An arginine projects from a helix of VspR, a transcriptional regulator from Vibrio tapetis, beside a stretch of glutamates and leucines. This mixture of charged and oily surface is the target for the antibody Fv examined here. All the structures and binding effects that follow, however plausible, are computed predictions and have not been measured.

Target sequence: MVCGRYMKPSKKISADMHKLLIEKRMDGFSIVEAREASLSGKAMPNELGKYHQRIYRQIWQLEKKNWLRSEGYGKSKRYFKTAVFESFQFHLKTNNKRSYAAENINSNYSVLVYERNEAQGELEVVLGEIEEYRSLKNRFPELESRLTPFQEDATERSARLLSRVNVLTKVLKTLTEGAKEC

Starting antibody: VH: QVQLQESGPGLVKPSETLSLTCTVSGGSLGVFQISWIRQPPGKGLEWIGYIWQSGFAAYNPSLKSRVTISVDTAKNQFSLNLNSVTAADTAVYYCARSQGPLSNGHVLLLGMDVWGQGTPVTVSS VL: DIVMTQSPLSLPVTPGEPASMSCRSSQSLLAYEGVYALDWYLQKPGQSPQLLIYLASNLASGVSDRFSGSGSGTNFTLKISRVEAEDVGVYYCMQKDLLPRTFGPGTKVDIK

Here is the predicted structure of the unmutated complex.
Amino acid sequence: MVCGRYMKPSKKISADMHKLLIEKRMDGFSIVEAREASLSGKAMPNELGKYHQRIYRQIWQLEKKNWLRSEGYGKSKRYFKTAVFESFQFHLKTNNKRSYAAENINSNYSVLVYERNEAQGELEVVLGEIEEYRSLKNRFPELESRLTPFQEDATERSARLLSRVNVLTKVLKTLTEGAKEC
Amino acid sequence: QVQLQESGPGLVKPSETLSLTCTVSGGSLGVFQISWIRQPPGKGLEWIGYIWQSGFAAYNPSLKSRVTISVDTAKNQFSLNLNSVTAADTAVYYCARSQGPLSNGHVLLLGMDVWGQGTPVTVSS
Amino acid sequence: DIVMTQSPLSLPVTPGEPASMSCRSSQSLLAYEGVYALDWYLQKPGQSPQLLIYLASNLASGVSDRFSGSGSGTNFTLKISRVEAEDVGVYYCMQKDLLPRTFGPGTKVDIK
């Protein structure tokens, strides 16, 4: 049992999406650009219309999963990788009997550890800022009216960060407690 | 259950560096801060400084020219280094954890709710 | 630095009776909207300090409800409703409003 250690979660994607997003590292692309890039180095498909629909459907599925997001409308619509996408380790979908998931089950939640640690680090810095504002107000009482808004802003930012840290910590505790029971 | 354990040499010569380690066990996943506190024989408590898990630290100005607190996050170990020690640095040294901030919308830390056993350090020639 | 004082420095007590001690700070410990940055610790003979009360009035987890804290501004009080033999030790207040954090000199509680 490997308690307390987290790795980047593994996800499977199609060969088409792996080629575009991992191998070619595309980001901020249009559907036309994705279709053209997916055909690079391949023979022209027999039914180009069905091929284009398949590429579009795969991108749409990734957007539904929040692995991609989009900006714009119509022909100007562009697709971007999200932080969720960047938190995963991607592998090709295969019909192999051996499952990558069996070897990397703990790595599927490493993105949550990363996100919690990033939010926690930012929170800790903001808490230090609040302490500094208090110190400055004590040393320079004439600055209180100028410093109070900054301190209040930092306090609000810290509350939002704490909420993220607390939620992620609770989720991770639930996941690791299940693993401990093994 | 979070546990803290201080370790390091019990005897240090004057002018040398005191090096202590606080090991955190029990798998705390929350936000916490580690403080170092010392208590000279028969005397009260003196706060030395704190460190967050990210490595952000603050020190008592009376000691800041001589003290460094650091963290090895992979090992959950927090170290205290105090340079150029004298007999005045003879004390029991504690590490202590504060959780924080409160989830109910308050940004203040909880108290130091977990303390190590303390490790006595004597500075003597 | 915020100077902390405690009174009395020595407090002889009788088991079963109430006890009270005070802590004063050289300036207000008001940290946020009626929250005071003052903690209380008990150090029993031969042991590490243990948290009793945080933020002036909040009882720490696992601490007997015989203990209570109150106060505001610069004046704070720790009360024990019924003293027990296990309450012997030195009681410290600590402020955490400004760095450096500072402790009071302690109130030593002993059985008469």
């Amino acid at each position: 049992m490997v308690c307390g250690r987290y790795m980047k979660p593994s996800k499977k994607i199609s060969a088409d999406m792996h080629k575009l997003l991992i191998e070619k590292r595309m980001d901020g692309f249009s559907i036309v650009e994705a279709r053209e890039a997916s055909l690079s180095g391949k023979a022209m498909p027999n039914e180009l219309g069905k091929y284009h629909q398949r590429i579009y459907r795969q991108i749409w599925q990734l957007e539904k999963k929040n692995w991609l997001r989009s900006e714009g409308y119509g022909k100007s619509k562009r697709y971007f990788k999200t932080a969720v996408f960047e938190s995963f380790q991607f592998h090709l979908k295969t019909n192999n009997k051996r499952s990558y998931a069996a070897e990397n089950i703990n790595s599927n939640y490493s993105v949550l550890v990363y996100e919690r640690n990033e939010a926690q680090g930012e929170l800790e810095v903001v808490l230090g800022e609040i302490e500094e504002y208090r110190s400055l107000k004590n040393r320079f009482p004439e600055l209180e009216s100028r410093l109070t808004p900054f301190q209040e802003d930092a306090t609000e930012r810290s509350a939002r960060l704490l909420s993220r840290v607390n939620v992620l910590t609770k989720v991770l505790k639930t996941l690791t407690e299940g693993a401990k029971e093994c | 259950q979070v546990q803290l354990q201080e370790s390091g040499p019990g005897l240090v010569k004057p002018s040398e560096t005191l090096s202590l380690t606080c090991t955190v066990s029990g798998g705390s996943l929350g936000v916490f801060q580690i403080s170092w506190i010392r208590q000279p024989p028969g005397k009260g408590l003196e706060w030395i400084g704190y460190i967050w898990q990210s490595g952000f630290a603050a020190y008592n100005p009376s000691l800041k020219s001589r003290v460094t607190i650091s963290v090895d996050t992979a090992k959950n170990q927090f170290s205290l280094n105090l340079n150029s020690v004298t007999a005045a640095d003879t004390a029991v040294y504690y590490c202590a954890r504060s959780q924080g901030p409160l989830s109910n919308g308050h940004v203040l830390l909880l108290g130091m709710d977990v303390w190590g056993q303390g490790t006595p350090v004597t500075v003597s020639s | 630095d915020i100077v902390m004082t405690q009174s009395p420095l020595s407090l002889p007590v009788t088991p079963g009776e109430p006890a009270s001690m005070s802590c004063r700070s050289s300036q207000s410990l008001l940290a946020y909207e009626g929250v005071y940055a003052l903690d209380w610790y008990l150090q029993k003979p031969g042991q590490s300090p243990q948290l009793l009360i945080y933020l002036a009035s909040n009882l720490a987890s696992g601490v007997s409800d015989r203990f209570s804290g109150s106060g505001s501004g610069t004046n704070f009080t720790l009360k024990i409703s019924r003293v027990e033999a296990e309450d012997v030790g030195v009681y410290y207040c600590m402020q955490k409003d400004l760095l450096p954090r500072t402790f009071g000199p302690g109130t030593k509680v002993d059985i008469k």

Antibody residues are marked HC (heavy chain) or LC (light chain) and numbered sequentially along each chain, while unmarked residues belong to VspR. Each mutant is made from the parent, meaning the best design so far, and its replacement is kept only if it improves on that parent.

We begin with LC Leu98 to Ser, in CDR-L3, where the leucine rests against Asn138. This mutant should bind less avidly than the parent, by prediction. It has no reliable pose, but serine is probably too small to supply the leucine's packing.

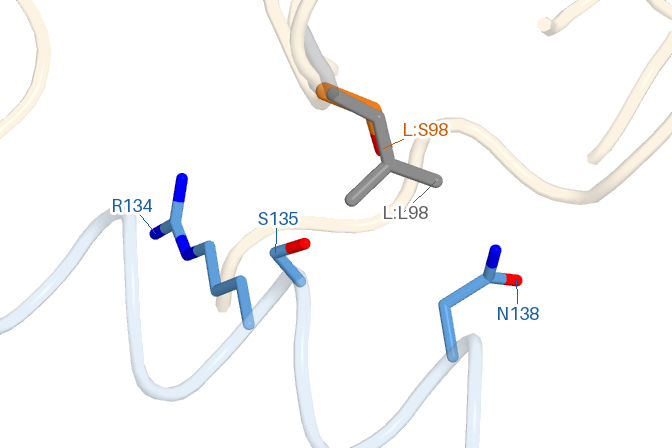
LC Leu98 to Ser on the parent's pose, with the old side chain gray, the new one orange, and target Arg134, Ser135 and Asn138 blue. Here and below, any dashes link polar atoms that lie close in one sampled model; the discussion ignores those that don't recur across predictions.

HC Tyr50 to Glu, in CDR-H2, replaces a residue that both lies against Glu131 and hydrogen-bonds to it. Judged against the parent, it confers diminished predicted binding. No dependable pose emerges, and a likely cause is that one negative charge now faces another.

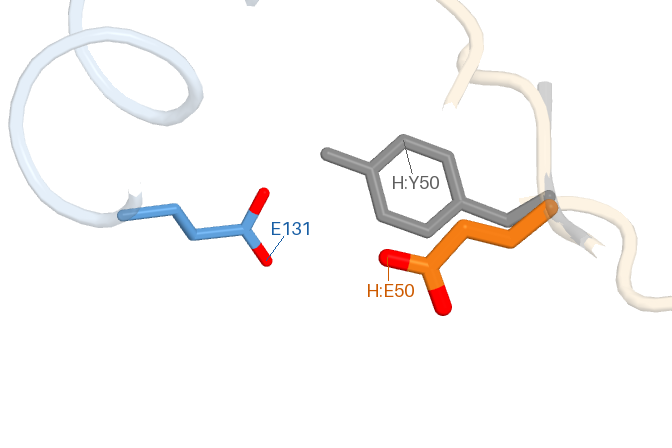
HC Tyr50 to Glu on the parent's pose, near Glu131.

HC Gly30 to Ala adds a methyl group to a CDR-H1 residue that grazes Gln120. For this mutant, the modelled interface binds about the same. The pose shifts and the alanine brushes Arg116, apparently trading one marginal contact for another.

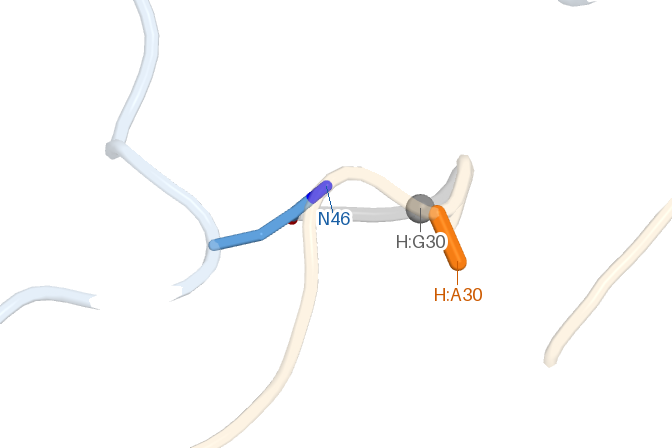
HC Gly30 to Ala in the mutant's pose, near Asn46.

HC Val107 to Lys alters a CDR-H3 residue nestled against Leu127 and Ile130. The prediction is a looser hold on the target. The new contacts are uncertain, but burying a charge among these hydrocarbon side chains is probably costly.

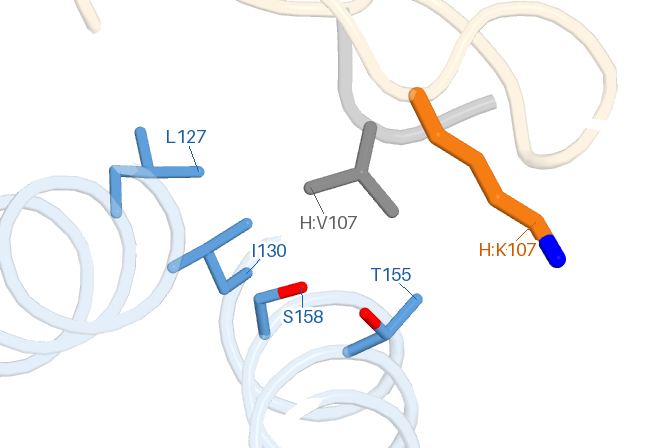
HC Val107 to Lys on the parent's pose, with Leu127, Ile130, Thr155 and Ser158.

HC Trp52 to Arg removes a CDR-H2 ring that lies across Glu124 and Leu127. With it, the antibody is expected to bind less tightly. The mutant cannot be placed with confidence. Arginine could in principle pair with Glu124, but its long, charged side chain may sit poorly beside Leu127.

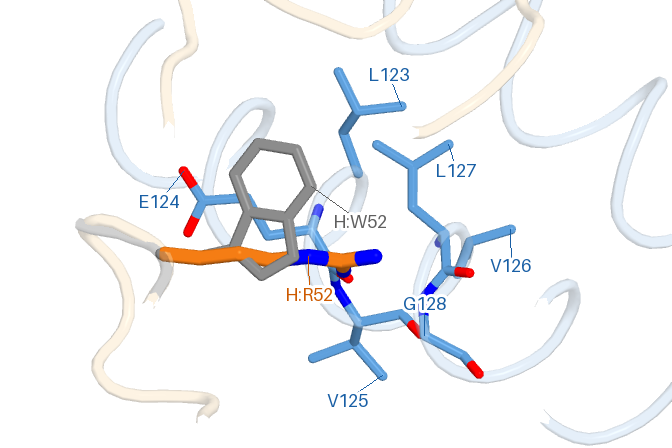
HC Trp52 to Arg on the parent's pose, along the target from Leu123 to Gly128.

HC Ala58 to Arg lengthens a CDR-H2 residue that has no consistent contact with VspR. The replacement is expected to improve binding, and it joins the parent. In a shifted pose, the arginine forms salt bridges with Glu131 and Glu132 and a hydrogen bond to the Gly128 backbone. The gain likely comes from bringing positive charge to an acidic patch that alanine cannot reach.

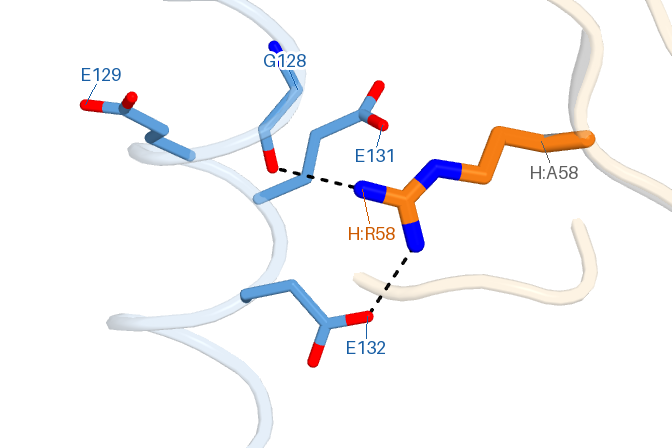
HC Ala58 to Arg in the mutant's pose, with Gly128, Glu129, Glu131 and Glu132.

HC Tyr50 to Leu revisits the tyrosine, which still touches and hydrogen-bonds to Glu131. This mutant is predicted to bind far less avidly than the parent, and it yields no trustworthy pose. Leucine is uncharged, so repulsion cannot be the whole story at this position. The missing ring and hydroxyl probably matter in themselves.

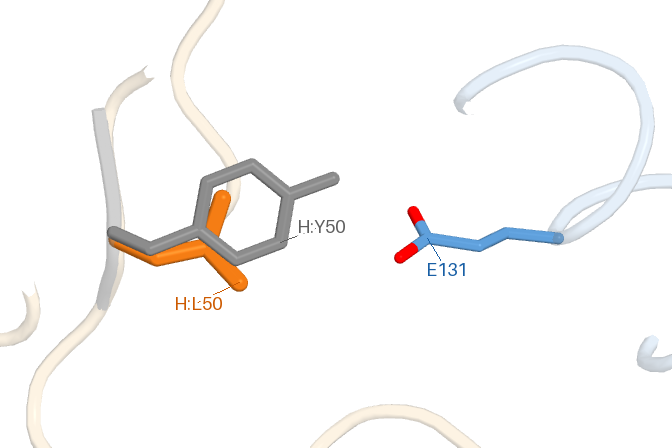
HC Tyr50 to Leu on the parent's pose, near Glu131.

LC Asp97 to Trp changes a CDR-L3 residue that forms a salt bridge with Arg134 in the starting design but only skims it in this parent. Judged against the parent, it confers greatly diminished binding in the model. With no settled pose to inspect, a reasonable guess is that the bulky ring crowds the space around Arg134.

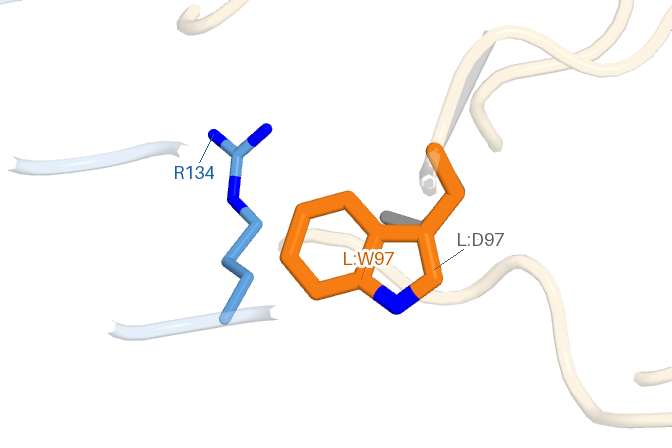
LC Asp97 to Trp on the parent's pose, near Arg134.

HC Tyr50 to His puts a different polar ring in place of the one bonded to Glu131. For this mutant, the computed interface binds far worse. Again the pose is unresolved. Histidine can form hydrogen bonds but is shorter, so the three replacements together suggest that tyrosine holds its hydroxyl at just the distance Glu131 requires.

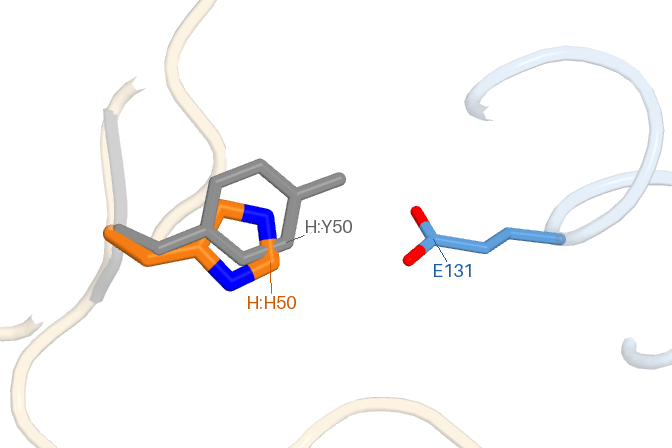
HC Tyr50 to His on the parent's pose, near Glu131.

HC Pro101 to Gln replaces a CDR-H3 proline that leans on Leu162. The prediction is tighter binding, and the mutant becomes the parent. The glutamine itself hardly meets Leu162, but the pose shifts and its neighbors gain packing: HC Leu102 against Ala159, HC His106 against Thr155 and HC Val107 against Leu162. Removing proline's backbone constraint may let the loop settle onto the helix.

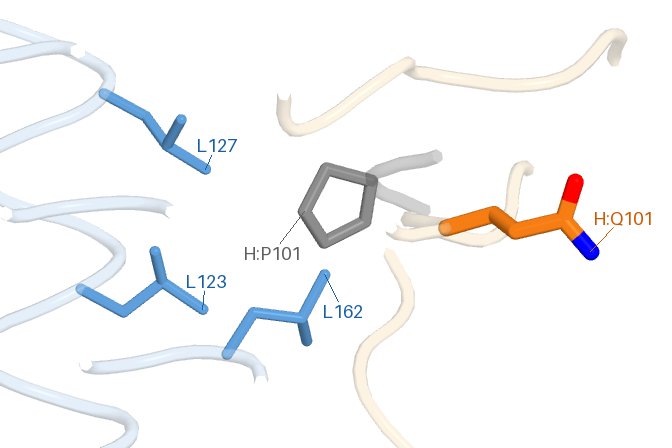
HC Pro101 to Gln, with Leu123, Leu127 and Leu162.

LC Asp97 to Asn neutralizes the aspartate, which in this parent again forms a salt bridge with Arg134. With it, the antibody is expected to bind about as tightly. Asparagine makes only glancing contact with Arg134, and the backbones of LC Leu30 and LC Ala31 lose their hydrogen bonds to that arginine. The contacts do not explain why this costs so little, though comparison with tryptophan suggests that size matters more than charge.

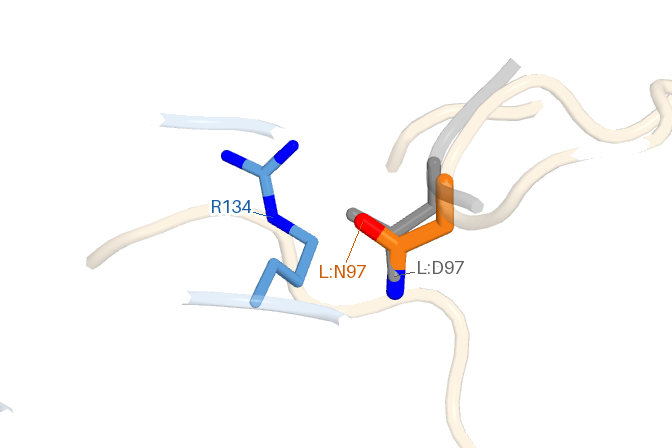
LC Asp97 to Asn, beside Arg134.

HC Gly100 to Tyr puts a ring on a CDR-H3 residue that just reaches Leu162. The replacement is expected to leave binding much as it is, so the glycine stays. The tyrosine lies against Leu127, but the pose moves and HC Phe56 loses its packing against Gly128. Gain and loss may cancel.

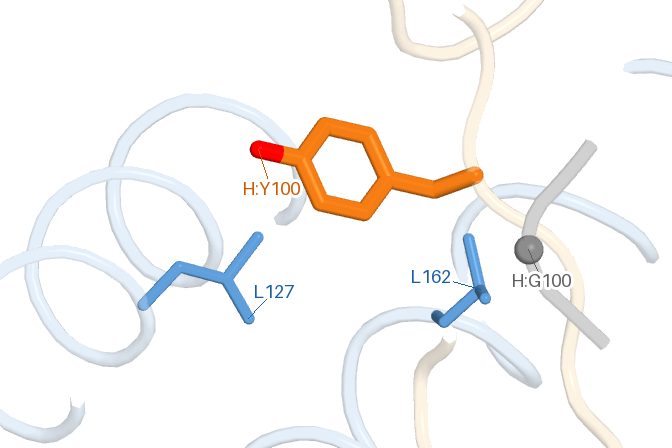
HC Gly100 to Tyr, with Leu127 and Leu162.

HC Gly30 to Pro stiffens a residue now in faint contact with Gln120 and Thr169. In the model, this mutant should bind about as avidly as the parent. Proline makes no lasting contact, which, like the alanine result, suggests a peripheral position.

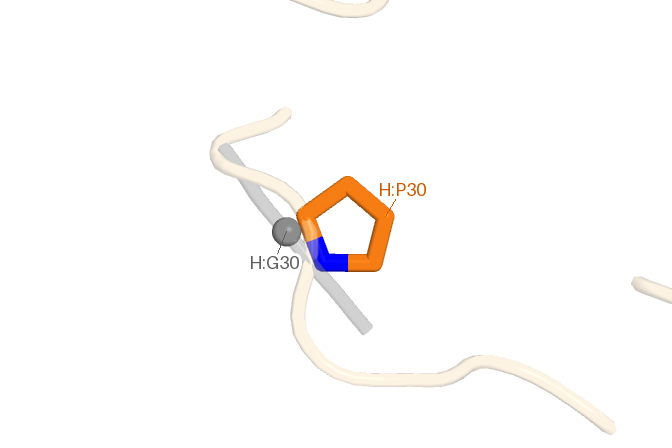
HC Gly30 to Pro in the mutant's pose, with no target residue near enough to draw.

HC His106 to Lys changes the CDR-H3 residue resting on Thr155. Judged against the parent, it confers improved predicted binding and is kept. Lysine rests on the same threonine, so the contacts offer no clear explanation.

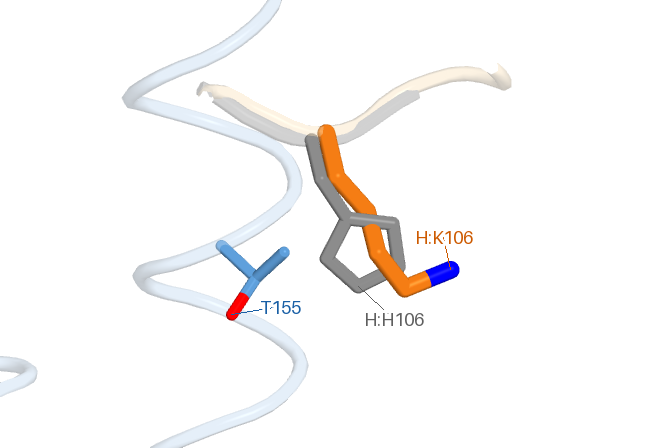
HC His106 to Lys, beside Thr155.

HC Trp52 to Gly removes the whole side chain covering Glu124 and Leu127. For this mutant, the modelled interface binds better, and the glycine is carried forward. It scarcely reaches Glu124, and HC Val31 loses its packing against Leu123, so added contact cannot explain the gain. Perhaps a large residue, whether tryptophan or arginine, is an awkward fit here.

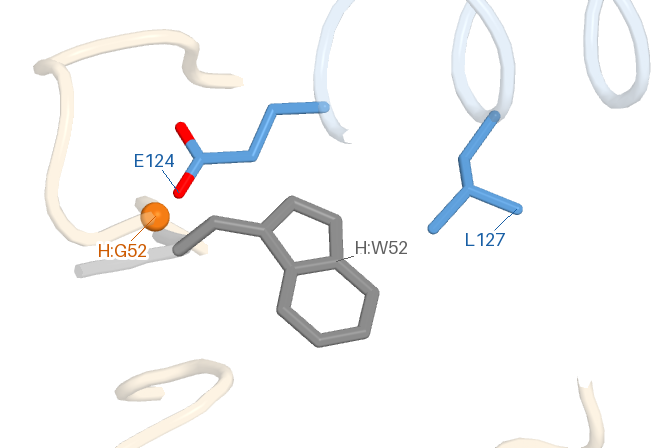
HC Trp52 to Gly, with Glu124 and Leu127.

HC Gly100 to Tyr is now made in the current parent, where the glycine still only brushes Leu162. The prediction is a tighter hold on the target, and the replacement is kept. The ring now packs against both Leu127 and Leu162, and HC Val31 meets Val165. HC Ser54 trades a hydrogen bond to Glu124 for one to the Gly121 backbone, while the backbone of HC Phe56 bonds to Glu124. Losing HC Trp52 may have freed room around Leu127, although HC Lys106 has also arrived since the earlier attempt. The value of a replacement can depend on the rest of the sequence.

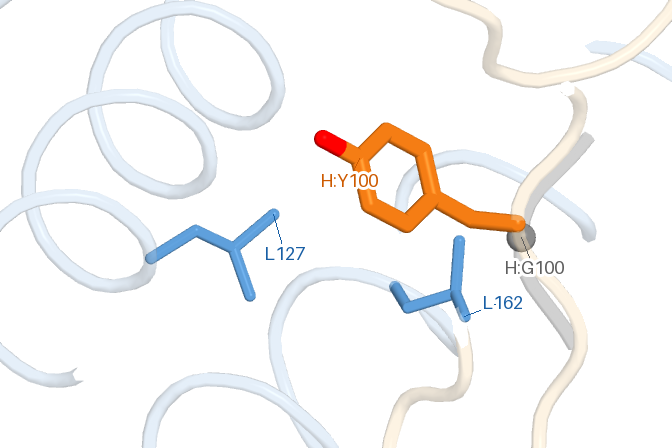
HC Gly100 to Tyr in the later parent, with Leu127 and Leu162.

LC Ala31 to Ser adds a hydroxyl to a CDR-L1 residue whose backbone hydrogen-bonds to Arg134. With it, the antibody is expected to bind about as tightly, so the alanine stays. Serine keeps no stable contact, but HC Val107 gains packing against Ala159, and LC Tyr32 against Gln151 and Glu152, which may offset the loss.

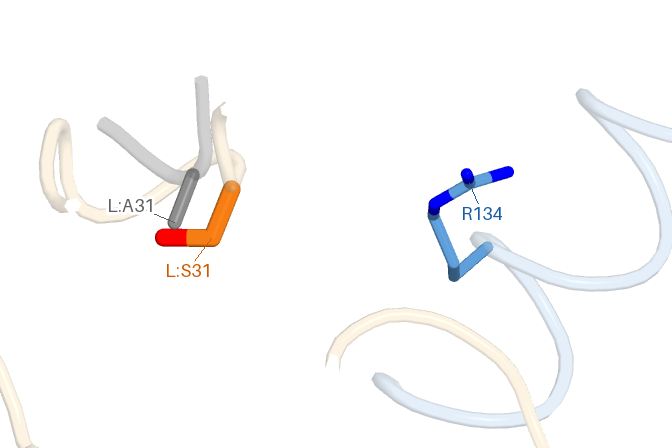
LC Ala31 to Ser, beside Arg134.

The best design carries HC Trp52 to Gly, HC Ala58 to Arg, HC Gly100 to Tyr, HC Pro101 to Gln and HC His106 to Lys. It is predicted to bind far better than the starting antibody, with a confidently modelled interface.

Its sequence: VH: QVQLQESGPGLVKPSETLSLTCTVSGGSLGVFQISWIRQPPGKGLEWIGYIGQSGFARYNPSLKSRVTISVDTAKNQFSLNLNSVTAADTAVYYCARSQYQLSNGKVLLLGMDVWGQGTPVTVSS VL: DIVMTQSPLSLPVTPGEPASMSCRSSQSLLAYEGVYALDWYLQKPGQSPQLLIYLASNLASGVSDRFSGSGSGTNFTLKISRVEAEDVGVYYCMQKDLLPRTFGPGTKVDIK

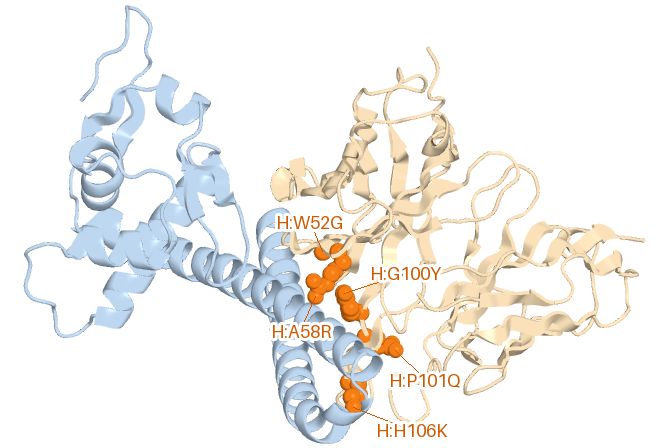
The whole final complex, with VspR pale blue, the antibody pale orange and the side chains that differ from the start as orange spheres.

The predictions favor a binder that meets the acidic part of this site with hydrogen bonds and positive charge. Glu131 is best served by tyrosine at HC 50 and arginine at HC 58, while the backbone from HC Gln53 to HC Phe56 holds Glu124. The oily patch around Leu127 and Leu162 suits a compact hydrophobic residue at HC 107 and, in a design with glycine at HC 52, a tyrosine at HC 100. Nearby, glutamine is preferred to proline at HC 101, and lysine to histidine at HC 106. Around Arg134 and Asn138, the models favor a small polar residue at LC 97 and leucine at LC 98.

They argue against giving up HC Tyr50, putting long positive side chains beside Leu127 at HC 52 or HC 107, adding a bulky ring at LC 97, or shrinking LC Leu98 to serine. The replacements tried at HC 30 and LC 31 make little predicted difference.